The target was a thioesterase domain-containing protein from Micrococcaceae. Its binding site combined a largely hydrophobic helical surface, an exposed strand edge and the neighboring loops.

Target sequence: MEATAEAQFREELFAAGVPEHLHGWLADYGIGALVVKMGIRFLEMSPERCVATMPVEGNTQVAGILHGGAHVVLAETLGSFAAGMHAGPGRQALGIEVGATHHRAVSAGTVTGTCTAIHLGRTVATHEIVMTDEQGRRLSTARITNLIRDTGR

Starting minibinder, 91 residues: SSEDELTLHDVKFLRTFFSAFARGQIEITPENLRIFEPYMDLVEANSPREAELIREAYEAAKAGEEERLDELIDELAEAFERVYRRKKAEQ

The binder's first helix lay across target Trp25, Phe81 and Met85, and the following loop paired with the backbone of target Phe42. Its second helix covered target Met45 and Pro89, while its fourth reached target Asp28. All structures and changes in binding described here were computed, not measured. Each variant was made from, and compared with, the best design so far, called the reference.

Predicted binding with Arg15Ala, Glu31Gly and Asn32Gln worsened sharply, and no reliable pose emerged. Binder Arg15 had formed a salt bridge with target Asp28, and Asn32 had hydrogen-bonded to the target backbone at Leu43 and Met45. Alanine cannot keep the bridge, glutamine may have overreached, and glycine may have loosened the second helix.

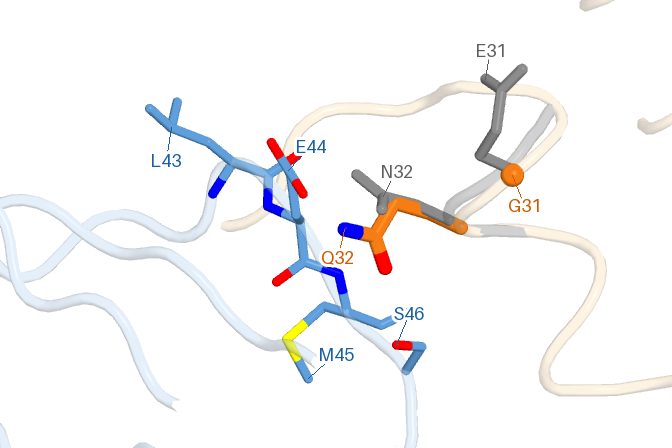
Asn32Gln and Glu31Gly overlaid on the reference pose near target Leu43, Glu44 and Met45, with old side chains gray, new ones orange and target residues blue. Only one of the repeated predictions is pictured each time, with dashes for its possible hydrogen bonds; some don't hold up in repeat predictions, and the text doesn't count them.

Variant Glu31Arg behaved in the model much like the reference and was not kept. Glutamate had only grazed target Met45, whereas arginine formed a salt bridge with target Glu44. The pose also shifted, perhaps offsetting the new attraction.

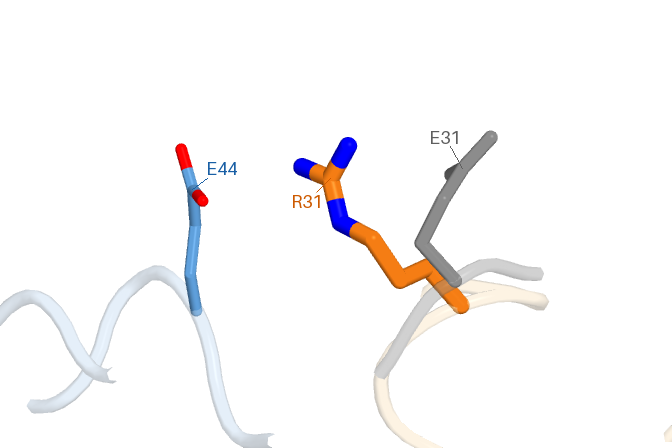
Glu31Arg beside target Glu44.

Our calculations indicated that Thr7Tyr, Ile26Gln and Tyr39Met strongly disfavored complex formation, leaving the pose uncertain. Binder Ile26 had rested against target Phe42 and Met45, and Tyr39 against target Gly88 and Pro89; Thr7 had been peripheral. A polar amide probably suited the hydrophobic patch poorly, although its effect was not isolated.

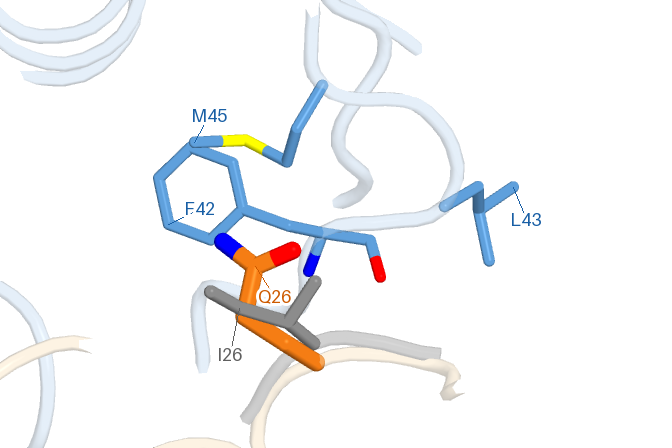
Ile26Gln overlaid on the reference pose near target Phe42, Leu43 and Met45.

The computed verdict on Arg23Leu, Asn32Ile and Tyr39Met was greatly reduced binding, with no dependable structure. Binder Arg23 had scarcely reached target Trp25, so the likelier costs lay elsewhere. Isoleucine cannot reproduce asparagine's side-chain hydrogen bonds to the target strand, and methionine offers target Pro89 no aromatic face.

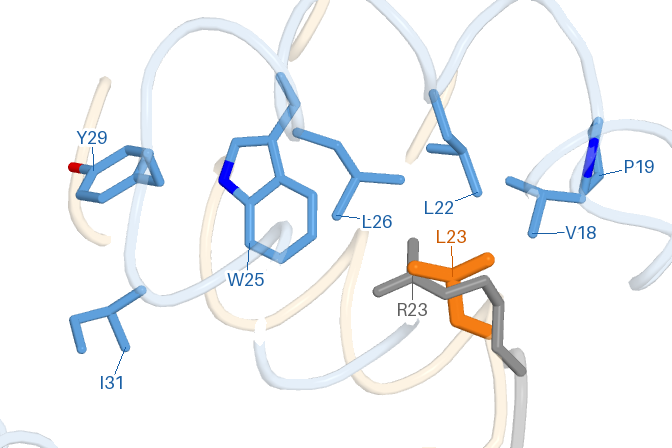
Arg23Leu among target Leu22, Trp25, Leu26 and Tyr29.

Predicted binding with Thr7His and Arg85Tyr held roughly steady, and the reference was retained. Binder position 7 traded a marginal contact with target Thr151 for packing against target Arg153, while position 85 made no lasting contact in either form. The pose shifted and binder Arg15 met target Tyr29, without evident net benefit.

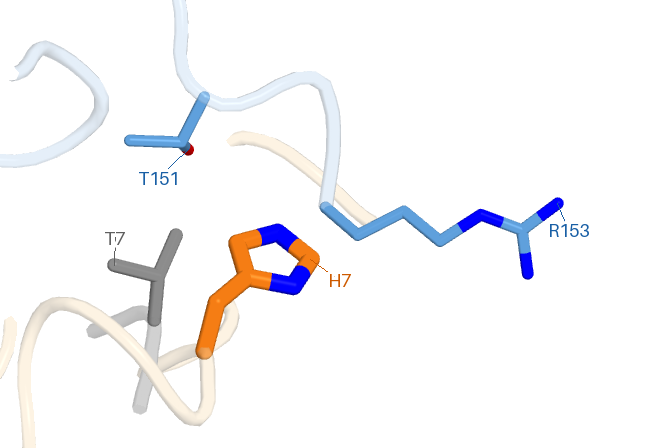
Thr7His near target Thr151 and Arg153.

The variant carrying His9Asn, Glu27Phe and Lys88Asn was modelled as a severely compromised binder and could not be placed reliably. Binder His9 had lain against target Gln92 and Thr151, Glu27 had paired through its backbone with target Phe42, and Lys88 had formed a salt bridge with target Asp28. Short, neutral asparagines may have sacrificed both packing and charge pairing.

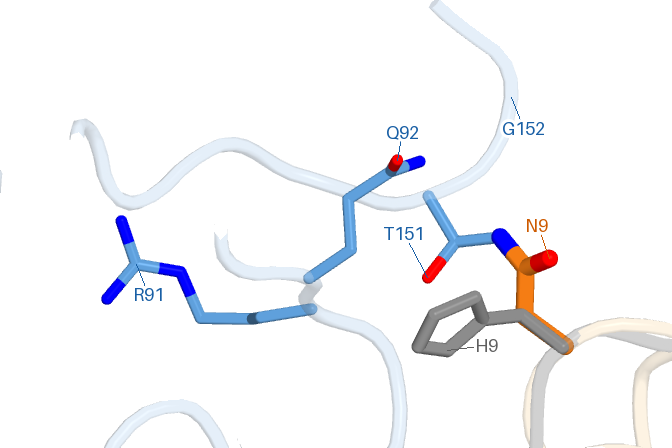
His9Asn overlaid on the reference pose near target Gln92 and Thr151.

Our calculations indicated that Arg23Leu with Gln25Arg favored complex formation, and this variant became the reference. Where arginine had only brushed target Trp25, binder Leu23 nestled against target Leu22, Trp25 and Leu26. Binder Arg25 preserved glutamine's contact with target Ile31 and its backbone bond to target Phe42. Elsewhere, binder Ala20 reached target Trp25 and Asp74 bonded to target His21, while Thr16 drew away from target Gly30. Better hydrophobic burial was a plausible explanation, though neither mutation was tested alone.

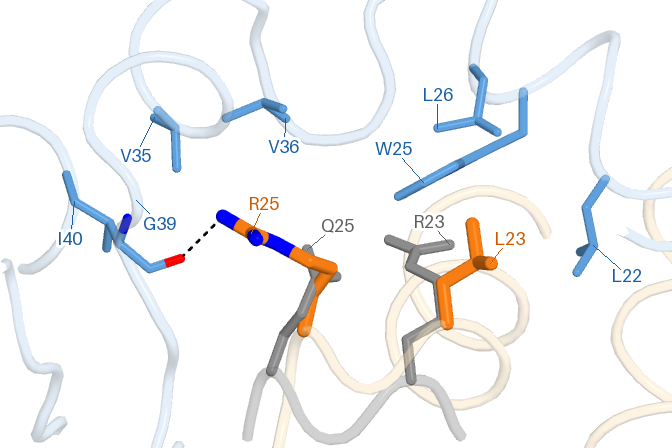
Gln25Arg and Arg23Leu near target Leu22, Trp25, Leu26 and Val36.

The verdict on Thr16Leu was reduced predicted binding. Threonine had lightly touched target Trp25, Gly30 and Ile31; leucine packed against Trp25 and Phe81, but binder Asp74 lost its hydrogen bonds to target His21. The extra bulk may have gained local contact at the expense of the wider fit.

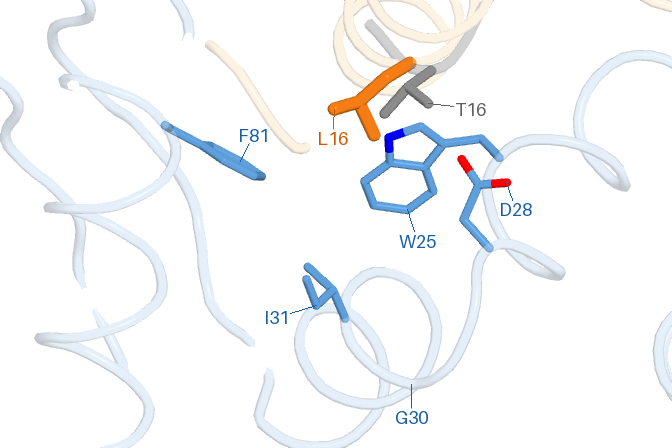
Thr16Leu among target Trp25, Gly30, Ile31 and Phe81.

Modelled binding with Ser19Ile, Glu27Arg and Ala77Met worsened. In a shifted pose, binder position 19 left target Trp25 for Phe9, Gly30 and Ile31, while position 27 kept its contacts. Binder Met77 pressed against target Leu22 and Trp25, whereas Leu23 lost both partners and Ala20 lost the tryptophan. The larger side chains appeared to compete for a surface already covered.

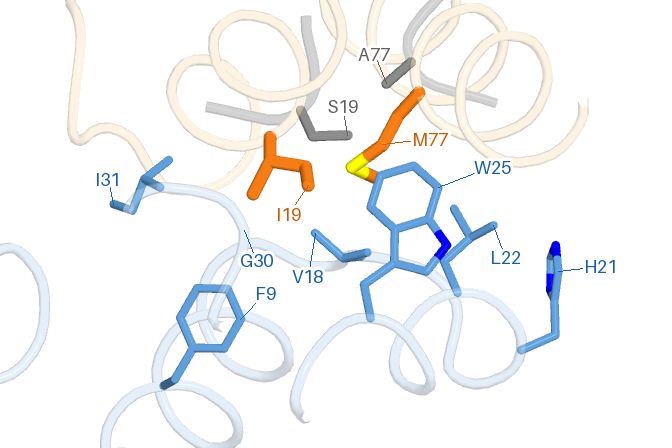
Ser19Ile and Ala77Met near target Phe9, Leu22, Trp25 and Ile31.

Variant Glu31Arg, made on the current reference, behaved as an improved binder in the calculations and was carried forward. As before, a faint contact with target Met45 gave way to a salt bridge with target Glu44, but this time the pose held. The value of the charge pair seemed to depend on how the rest of the binder was seated.

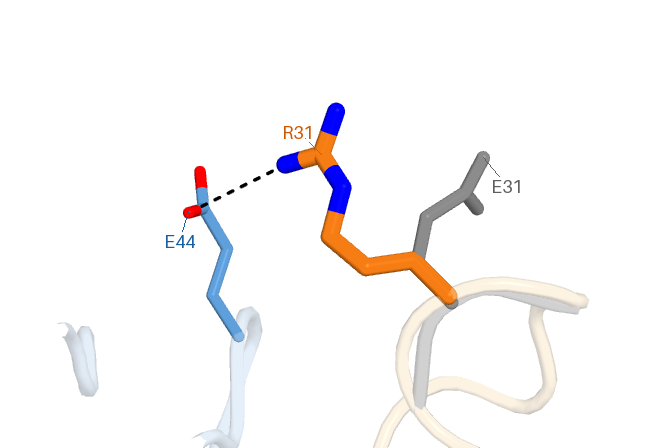
Glu31Arg with target Glu44.

Our calculations indicated that Ser19Thr, Arg25Phe and Ala77Gly together favored complex formation, and all three entered the reference. Binder Arg25 had by then rested on target Val36; Phe25 also reached target Leu22, Trp25 and Arg41, keeping the backbone bond to Phe42. Binder Thr19 stayed on target Trp25, and Gly77 gave up only marginal contacts. Binder Thr16 gained a hydrogen bond to target Gly30 and Tyr84 one to target Asp28, while Arg15 left target Gly24 and Trp25 and exchanged its Asp28 salt bridge for a bond to that residue's backbone. Broader aromatic packing probably helped, but its share could not be separated.

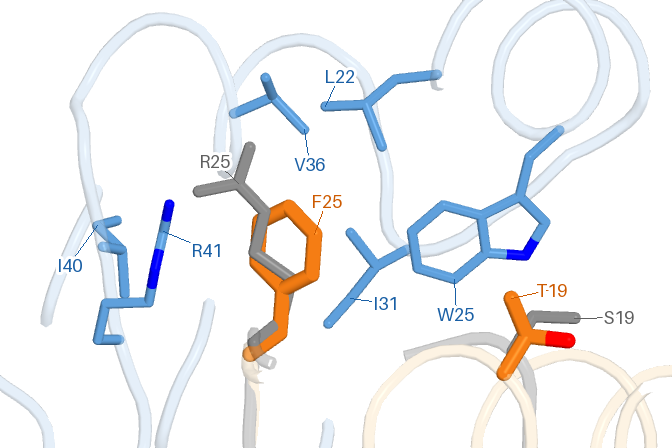
Arg25Phe and Ser19Thr near target Leu22, Trp25, Val36 and Arg41.

The computed verdict on Asp10Asn with Leu23Ala was reduced binding. Binder Asn10 reproduced aspartate's contacts with target Pro89 and Gly90. Binder Ala23, however, fell short of target Trp25, and Phe25 lost target Leu22, which suggested that thinner hydrophobic packing was the main cost.

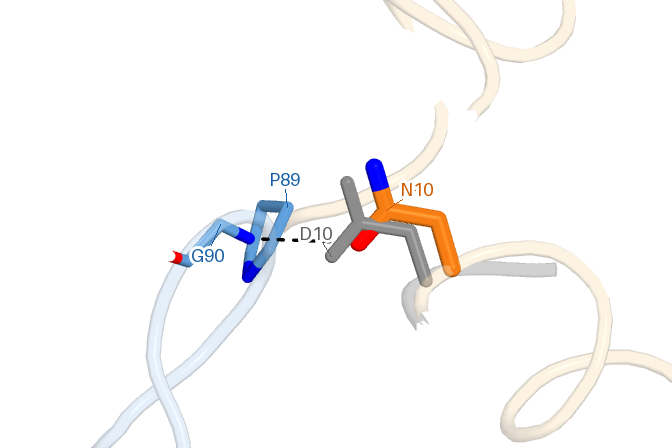
Asp10Asn beside target Pro89 and Gly90.

Predicted binding with Arg15Met and Tyr84Lys worsened greatly. Both original side chains had hydrogen-bonded to target Asp28. Methionine instead turned to target Trp25, and lysine merely skimmed target Tyr29. The pose shifted and binder Ala20 and Leu23 left the tryptophan, as though the polar anchors had also aligned the hydrophobic surfaces.

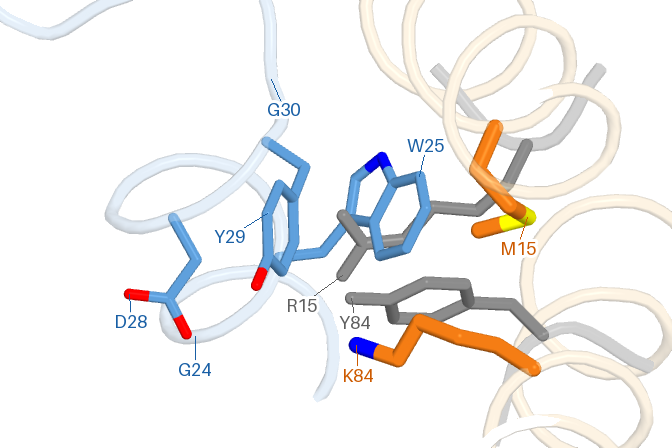
Arg15Met and Tyr84Lys near target Trp25, Asp28 and Tyr29.

The variant combining His9Leu, Asp10Tyr and Glu27Ser was predicted to be a badly compromised binder, with no well-defined pose. Binder His9 had contacted target Gln92 and Thr151, and Asp10 had bonded to the backbone of target Gly90. Leucine and bulky tyrosine may have fitted this polar edge poorly, while serine may have lost glutamate's packing against target Leu43.

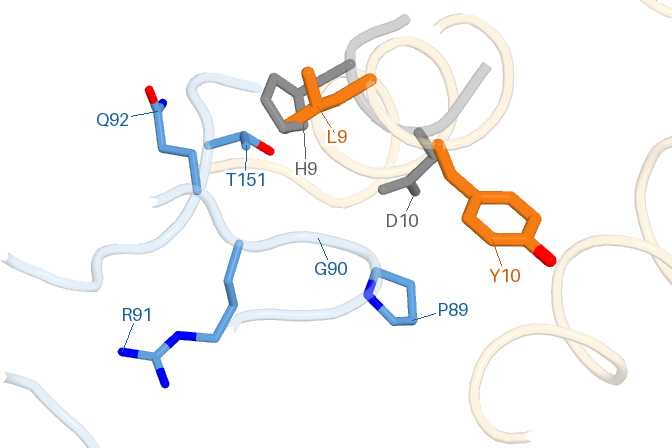
His9Leu and Asp10Tyr overlaid on the reference pose near target Pro89, Gly90, Gln92 and Thr151.

Our calculations indicated that Leu23Lys with Ile35Ala strongly disfavored complex formation. Binder position 23 abandoned target Trp25 for Tyr29 and a salt bridge with target Glu6. Binder Ala35 hardly reached target Met45 and Met85, which isoleucine had covered. The new charge pair apparently could not repay the loss of packing at both sites.

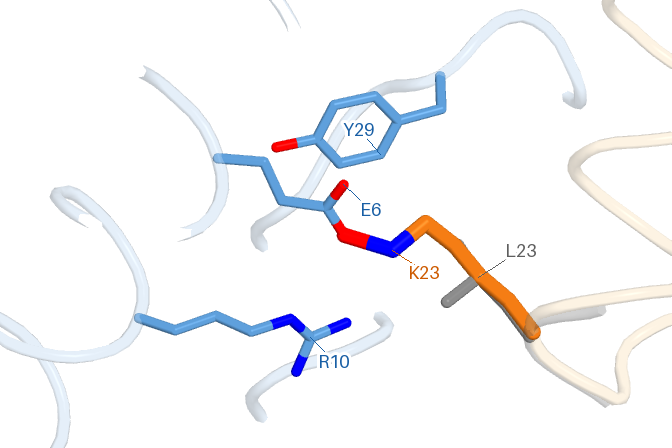
Leu23Lys near target Glu6, Arg10 and Tyr29, with the earlier binder overlaid on the new pose.

The verdict on Thr16Ile with Tyr39Asn was much weaker predicted binding, and the complex could not be modelled with confidence. Binder Thr16 had bonded to the backbone of target Gly30, and Tyr39 had covered target Gly88 and Pro89. Removal of the threonine hydroxyl, the tyrosine ring or both could have been responsible.

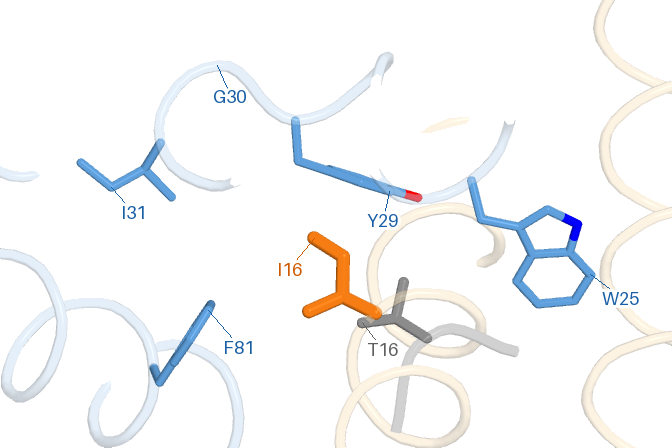
Thr16Ile among target Trp25, Gly30, Ile31 and Phe81.

The best design overall carried Ser19Thr, Arg23Leu, Gln25Phe, Glu31Arg and Ala77Gly. Its interface was modelled with confidence, and its predicted binding was far better than that of the start.

Final sequence: SSEDELTLHDVKFLRTFFTAFALGFIEITPRNLRIFEPYMDLVEANSPREAELIREAYEAAKAGEEERLDELIDELGEAFERVYRRKKAEQ

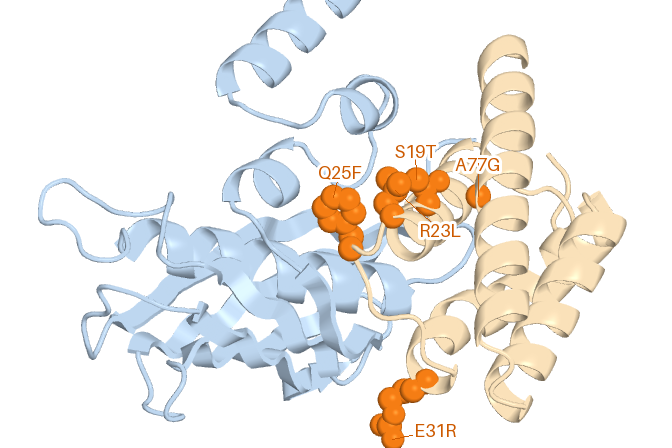
The final complex, with the target pale blue, the binder pale orange and side chains that differ from the start as orange spheres.

Taken together, the predictions favored hydrophobic cover for target Trp25, supplied by binder Leu23 and Phe25 beside the small Thr19 and Ala20. They also favored keeping binder Ile26 and Ile35 around target Met45 and an aromatic Tyr39 against target Pro89, although these were changed only in combination. Binder Phe13 and Phe17, never varied, completed the nonpolar surface.

Around this core, the preferred designs paired the backbone of binder positions 25 and 27 with target Phe42. They kept short hydrogen-bonding side chains at binder positions 10, 16 and 32, histidine at 9, and Arg15, Tyr84 and Lys88 facing target Asp28. Arginine at binder position 31 helped in one background, though its bridge to target Glu44 was not among the final model's main contacts. The predictions argued against bulky hydrophobic residues at binder position 16 or jointly at 19 and 77, small or polar replacements in the hydrophobic patches, and removal of the partners of target Asp28.